Researcher: A tyrosine sits at the end of a helix in our target, the DnaA N-terminal domain-containing protein from Paenibacillus. How does this nanobody meet it?

The target: MNLLERRLVSLMKQMSTEEQQDLCIQAGLMIYMKEGLKREEIKINISEDFKSKFERDVNKDEMLWMYALEEIKLYISPIEFETWFLTTKGKYNCDGTLIVLCRTSPQIVWLSRRHDSFIKLMVSTIIGDKVNIKYELLQ

The starting nanobody: EVQLQASGGGLVQAGGSLRLSCAASRSSFIRLIMGWYRQAPGKQRELVASITRLGRTNYPDSVKGRFAISRDNAENTVYLQMNSLKPEDTAVYYCNTFSASEVQFWGQGTQVTVSS

Predicted structure:
Amino acid sequence: MNLLERRLVSLMKQMSTEEQQDLCIQAGLMIYMKEGLKREEIKINISEDFKSKFERDVNKDEMLWMYALEEIKLYISPIEFETWFLTTKGKYNCDGTLIVLCRTSPQIVWLSRRHDSFIKLMVSTIIGDKVNIKYELLQ
Amino acid sequence: EVQLQASGGGLVQAGGSLRLSCAASRSSFIRLIMGWYRQAPGKQRELVASITRLGRTNYPDSVKGRFAISRDNAENTVYLQMNSLKPEDTAVYYCNTFSASEVQFWGQGTQVTVSS
Repeated sequence: MNLLERRLVSLMKQMSTEEQQDLCIQAGLMIYMKEGLKREEIKINISEDFKSKFERDVNKDEMLWMYALEEIKLYISPIEFETWFLTTKGKYNCDGTLIVLCRTSPQIVWLSRRHDSFIKLMVSTIIGDKVNIKYELLQ
Repeated sequence: EVQLQASGGGLVQAGGSLRLSCAASRSSFIRLIMGWYRQAPGKQRELVASITRLGRTNYPDSVKGRFAISRDNAENTVYLQMNSLKPEDTAVYYCNTFSASEVQFWGQGTQVTVSS
């Protein structure tokens, strides 16, 4: 067991069972997202049936934010992207509003204060139209 | 520090065309989201075209259909093609980008003057 593994085990021993479970869920999500972000592993060998569903299901309300995230990650460090952007979801309404769904209140504050102008420029450029952005908790 | 330098401006009659160029001091910035901006005397700077790394573009209604932004990665240059120019397009034109990790620097712009 390497030094980081020993440190992790020591930290986990200081946690409740619920905290340990949450840590394992978060670690699993980080690994899943990290593997999904690798270029070779993102090259989906999509059957024609899956492509049809993806195009229909990835309409404007979900796909816009997914495309924006692919662009945004090129402007910031991997750690900053994983901390503030990776776990967010987006819903683009027909009224021209993108709702960015955040897991925590600190994400809302960080994105809305530090990155709103950048996100707005990115999203409006992707869709080729004006966009209004709101940040909400995922409930 | 990155400098983005706009060039290609000049005097043109209404209805005419101009092509502006934007050169970057570092090639990595040409692969970012890029914007063309303009500022007329006594007015605030406004975005007139933007382009993502993957080639998606946007324009305000005032220039949509008349202006076209493009990128040439081989020449490390971003262009603004301006057609059907109007006197109200008279302004100093700048190119720039957003970067979360770098201080933006507005280089000198290029003057575009459209006579009636």

Modeller: That is target Tyr75, and binder Leu32 and Ile33 in CDR1 rest against it. CDR2 reaches target Glu71 and Thr125, while CDR3 meets target Phe118 and Leu121. Numbering is sequential along each chain, with no antibody scheme. Every structure and binding effect here is computed, and no binder has been made or tested.

Researcher: Take L32P+S50H+T57I. Binder Leu32 touches Tyr75, Ser50 hydrogen-bonds to Thr125, and Thr57 grazes Thr125 and Gly128.

Modeller: This design is less likely to bind, by the model, and has no reliable pose. Proline may strain CDR1 or histidine crowd Thr125, but the effects cannot be separated.

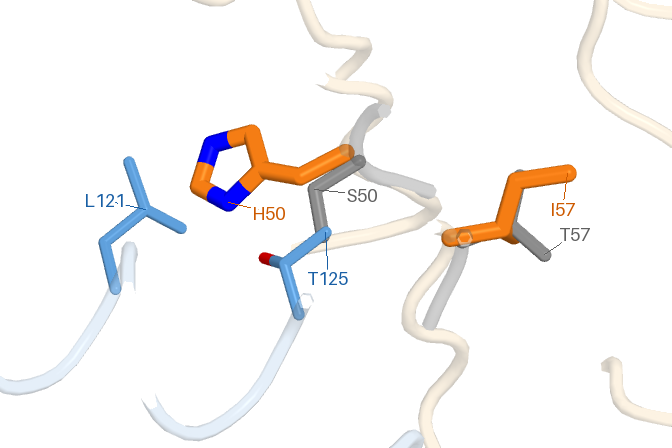
S50H and T57I near target Leu121 and Thr125, with old side chains gray, new ones orange and target residues blue. Here and below, any dashes link polar atoms that lie close in one sampled model; some don't hold up in repeat predictions, and the text doesn't count them.

Researcher: And I33F+R56E+N58K? Binder Ile33 contacts Tyr75, Leu121 and Met122. Arg56 hydrogen-bonds to the backbone of Ile126, and Asn58 to that of Ser124 and Asp129.

Modeller: The combination is predicted to impair binding, leaving the docking uncertain. Added bulk or altered charges could be responsible.

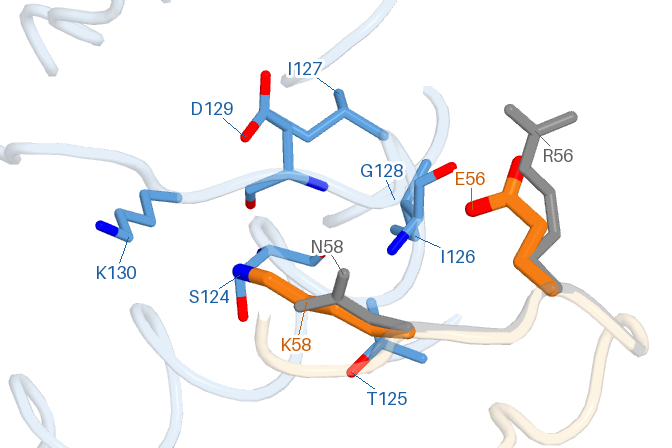
N58K and R56E beside target Ser124 through Lys130.

Researcher: What about S101D, at a CDR3 serine with no steady target contact?

Modeller: It is predicted to be harmful here. No dependable pose emerges, and the contacts do not explain why.

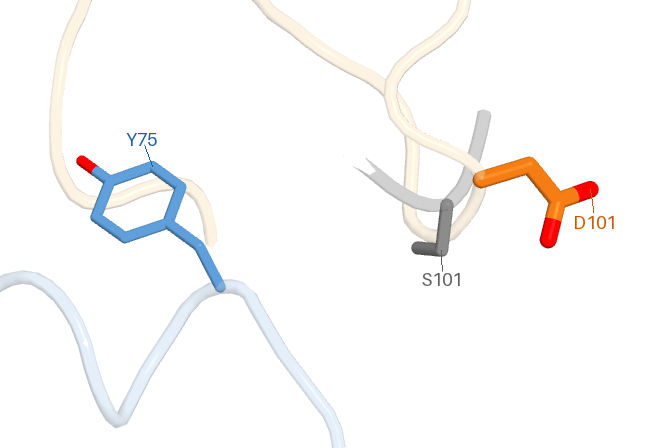
S101D with target Tyr75.

Researcher: I33A shortens the binder side chain lying against Tyr75, Leu121 and Met122.

Modeller: That is predicted to destabilize the complex, with no convincing placement. Alanine probably leaves this hydrophobic patch underfilled.

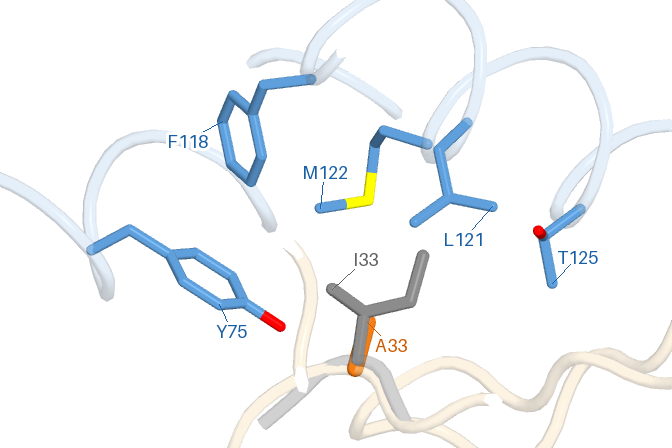
I33A among target Tyr75, Phe118, Leu121, Met122 and Thr125.

Researcher: S50A removes the binder hydroxyl that bonds to Thr125.

Modeller: Binding is predicted to be impaired, and the pose becomes uncertain. So small a change suggests that the hydrogen bond matters.

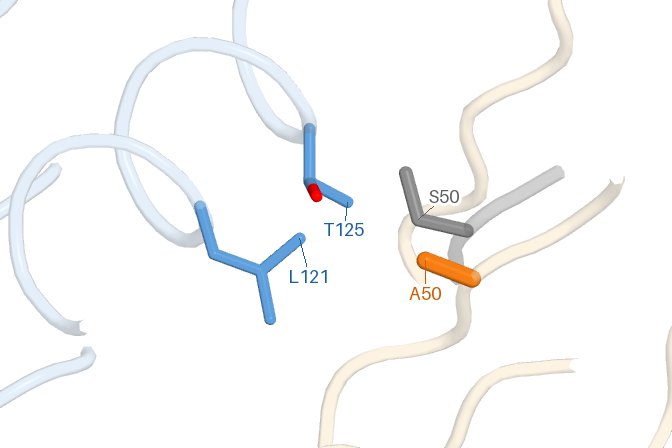
S50A beside target Leu121 and Thr125.

Researcher: How does I33S fare, against that same Tyr75, Leu121 and Met122 patch?

Modeller: It is predicted to be harmful, without a trustworthy pose. Serine, like alanine, could keep the backbone hydrogen bond from position 33 to Tyr75, so the missing hydrophobic bulk is the likelier cause.

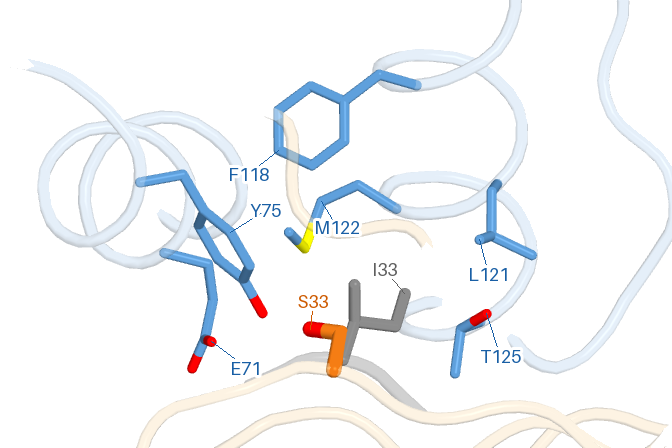
I33S near target Tyr75, Phe118, Leu121 and Met122.

Researcher: L54F enlarges a CDR2 leucine that only brushes target Glu71.

Modeller: By the model, this design is less likely to bind and finds no clear pose. That faint contact offers little explanation. The starting nanobody remains the current lead.

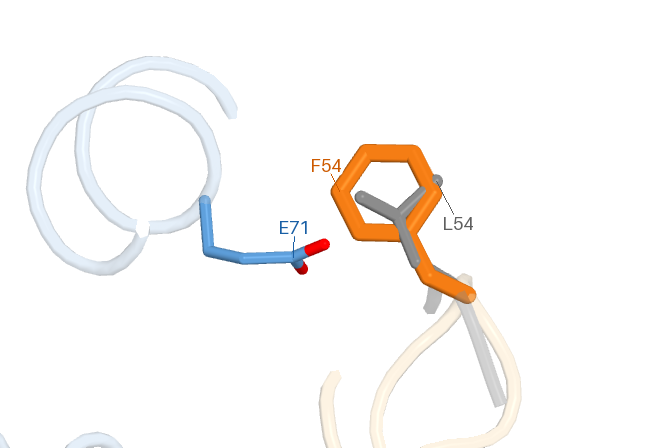
L54F beside target Glu71.

Researcher: What of R56Y? Binder Arg56 lies against Ile126 and bonds to its backbone.

Modeller: It is predicted to improve binding greatly and becomes the current lead. Tyr56 spans target Glu71, Thr125 and Ile126, and the pose shifts. Binder Ile33 gains Phe118 and Thr52 hydrogen-bonds to Glu71, while the Leu32 packing and Ile33 backbone bond to Tyr75 are lost. A broad, rigid ring probably bridges the two helices better than a flexible arginine.

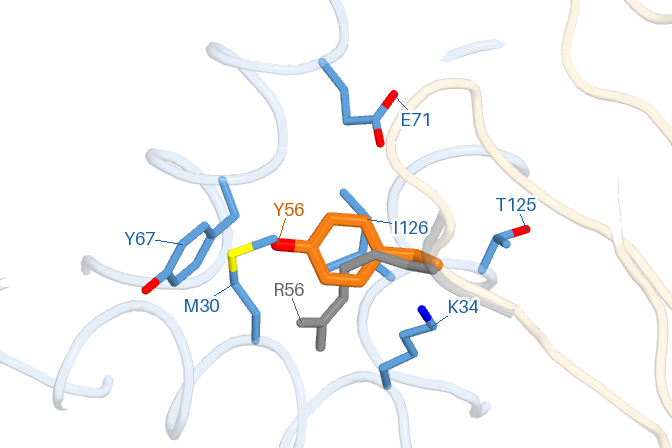
R56Y among target Tyr67, Glu71, Thr125 and Ile126.

Researcher: L32G removes a binder side chain that now just skims Tyr75.

Modeller: This is predicted to be helpful, and the current lead takes it on. Gly32 also makes little contact, but binder Asn58 gains a hydrogen bond to the Ser124 backbone and Glu102 meets Arg114. The benefit seems indirect, perhaps from CDR1 settling differently.

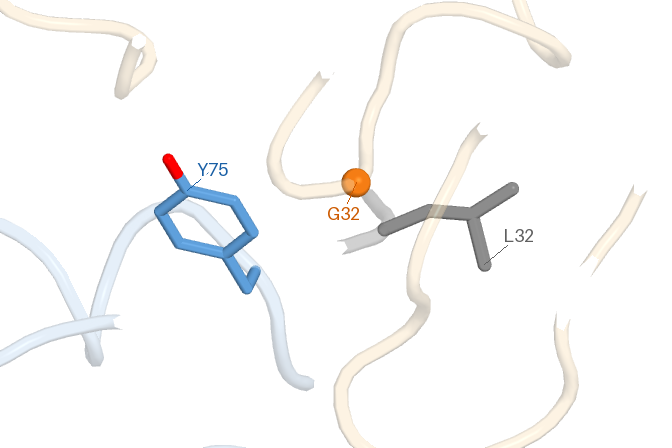
L32G beside target Tyr75.

Researcher: Consider R53K+L54M+A100G. Binder Arg53 lies on Leu74 and Tyr75, and Leu54 on Glu70, Glu71 and Leu74. Ala100 touches Phe118, and its backbone bonds to His115.

Modeller: Together they are predicted to destabilize the complex severely, so the current lead stands. Lys53 and Met54 keep many of the contacts and Met54 reaches target Met33, but Gly100 hardly touches the target. Binder Glu102 also loses His115 and its bond to the Asp116 backbone. A loosened CDR3 is plausible, though no substitution is isolated.

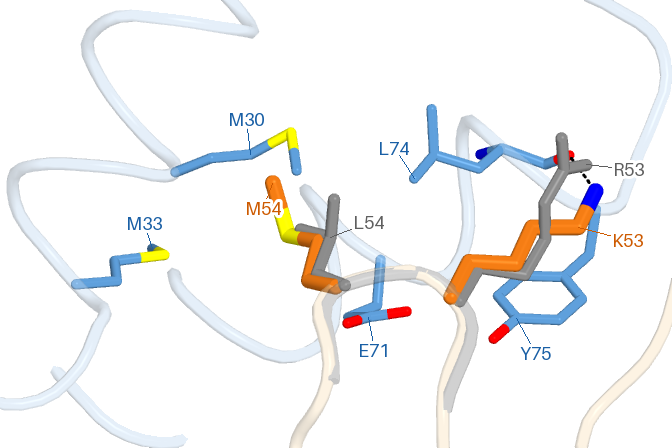
L54M and R53K near target Met33, Glu71, Leu74 and Tyr75.

Researcher: And G32M+M34A+S101D? Binder Gly32 grazes Tyr75, Met34 has no steady contact, and Ser101 brushes Arg114.

Modeller: The set is predicted to stabilize the complex, and all three enter the current lead. The new residues make little or no contact, but binder Arg31 now rests on Tyr75, while Asn58 loses its Ser124 bond. Asp101 may suit nearby target Arg114 and His115, though credit cannot be assigned. S101D alone was predicted to harm the starting design, so its context seems to matter.

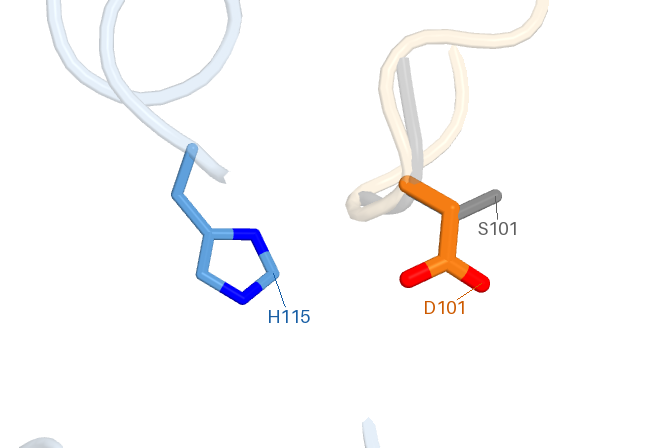
S101D beside target His115.

Researcher: D101P replaces that binder aspartate, lightly touching Arg114 and His115.

Modeller: It is predicted to impair binding sharply and is dropped. Pro101 does pack against target Ile76, His115 and Phe118, but the pose moves, separating Arg31 from Tyr75 and Tyr56 from Glu71. Proline's constrained backbone may redirect CDR3, buying local contact at the expense of the other loops.

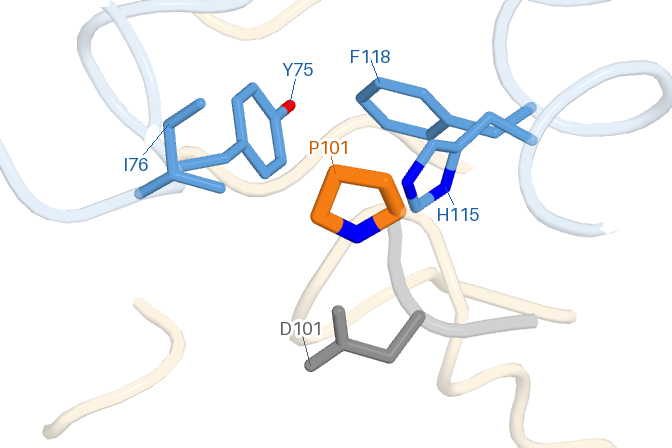
D101P among target Tyr75, Ile76, His115 and Phe118.

Researcher: Y56T changes the binder ring lying across Glu71, Thr125 and Ile126.

Modeller: This design is less likely to bind than the current lead, by the model. Thr56 hydrogen-bonds to target Tyr67 and keeps Ile126, but gives up Glu71 and Thr125. Binder Arg53 also loses its backbone bond to Glu71. Coverage apparently counts for more here than the new hydrogen bond.

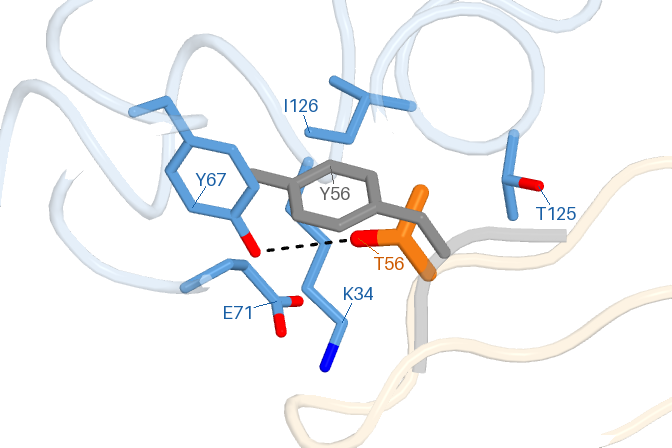
Y56T near target Tyr67, Glu71, Thr125 and Ile126.

Researcher: What happens with R31V, where binder Arg31 leans on Tyr75?

Modeller: It is predicted to be very harmful and is not kept. Val31 makes no steady contact, and the nanobody shifts. Binder Met32 takes up Tyr75, but the backbone bonds from Arg53 to Tyr75 and Ala100 to His115 disappear. Valine is probably too short to lie along the ring as arginine can.

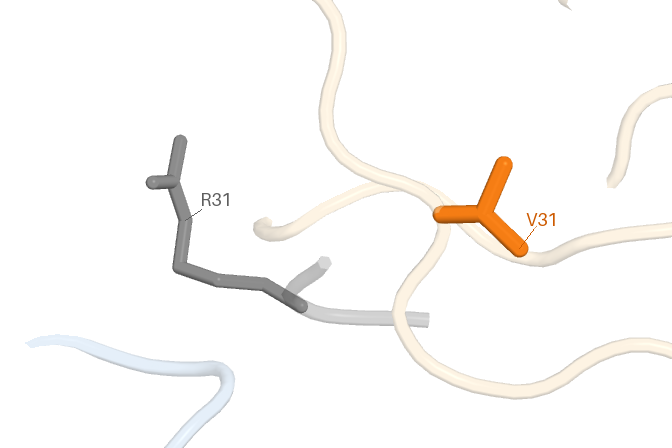
R31V on the binder, with no target residue close enough to draw.

Researcher: I51Y alters a CDR2 isoleucine that scarcely meets Thr125.

Modeller: The complex is predicted to be strongly destabilized, so Ile51 stays. Tyr51 adds no real contact, the pose shifts, binder Arg31 leaves Tyr75, and Glu102 loses His115 and Asp116. This position usually faces into a nanobody's fold, so the ring may distort the support for CDR2.

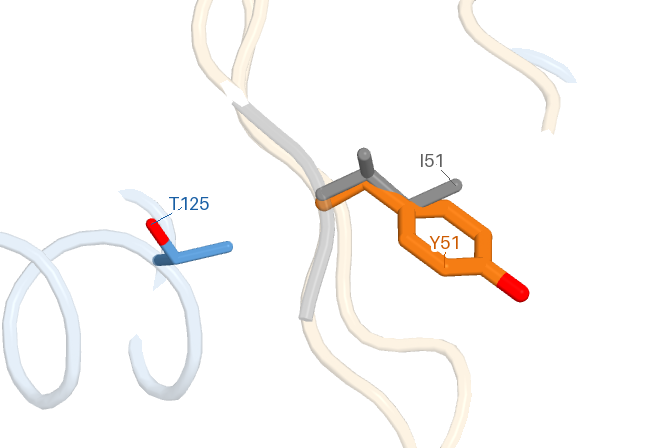
I51Y with target Thr125.

Researcher: G55A adds a methyl to a CDR2 glycine in faint contact with Glu71.

Modeller: It is predicted to be harmless but no real gain, leaving the current lead unchanged. Ala55 touches Glu71 just as faintly, so there seems to be room for the methyl but little for it to do.

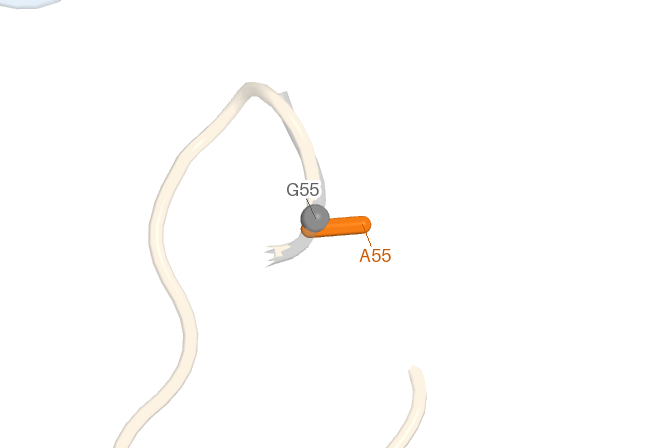
G55A on the binder, with no target residue close enough to draw.

Researcher: And R31T+M32I+F98R? Binder Arg31 rests on Tyr75, Met32 grazes it, and Phe98 lies against Ser117, Phe118 and Leu121.

Modeller: These are predicted to impair binding severely, and no reliable pose remains. Shortening residue 31 recalls R31V, and arginine at 98 would bring charge to a largely hydrophobic surface. Either could contribute.

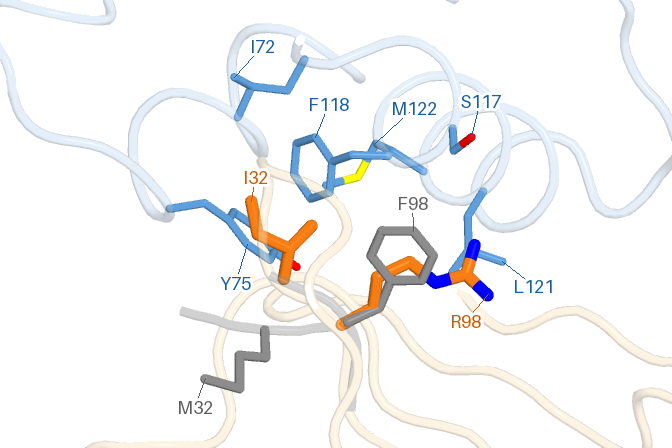
F98R and M32I near target Tyr75, Ser117, Phe118 and Leu121.

Researcher: Which design comes out best overall?

Modeller: The one carrying L32M+M34A+R56Y+S101D relative to the start. It is far more likely to bind, by the model, and its predicted interface is confident.

Its sequence: EVQLQASGGGLVQAGGSLRLSCAASRSSFIRMIAGWYRQAPGKQRELVASITRLGYTNYPDSVKGRFAISRDNAENTVYLQMNSLKPEDTAVYYCNTFSADEVQFWGQGTQVTVSS

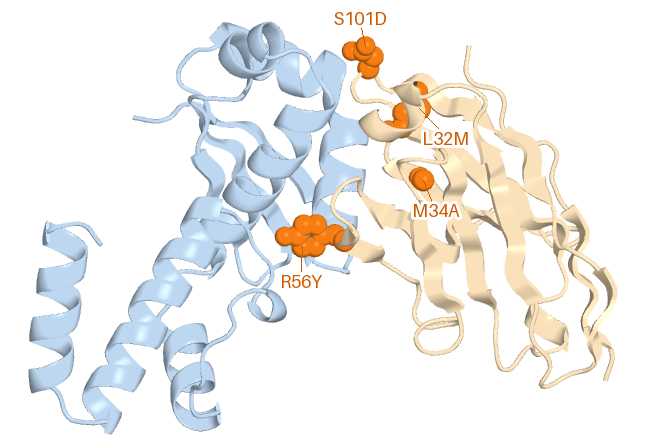
The final complex, with the target pale blue, the binder pale orange and side chains differing from the start as orange spheres.

Researcher: So what does this target want from a binder?

Modeller: The predictions favor hydrophobic cover for target Tyr75, Phe118, Leu121 and Met122, supplied by binder Ile33 and Phe98, with a long side chain such as Arg31 along Tyr75. In CDR2 they favor an aromatic ring at 56 bridging Glu71, Thr125 and Ile126, and small hydroxyl side chains, Ser50 and Thr52, bonding to Thr125 and Glu71.

Backbone hydrogen bonds complete the modelled interface. Binder Arg53 and Leu54 hold the helix running from Glu71 to Tyr75, while Ala100 and Glu102 engage His115 through Phe118.

The predictions disfavor shrinking binder positions 31, 33 or 56, removing the hydroxyl at 50, and placing proline at 101 or a ring at 51. Phenylalanine at 54 also fares poorly in the starting design. Even positions with little contact deserve care, since they appear to influence how all three loops sit on the target.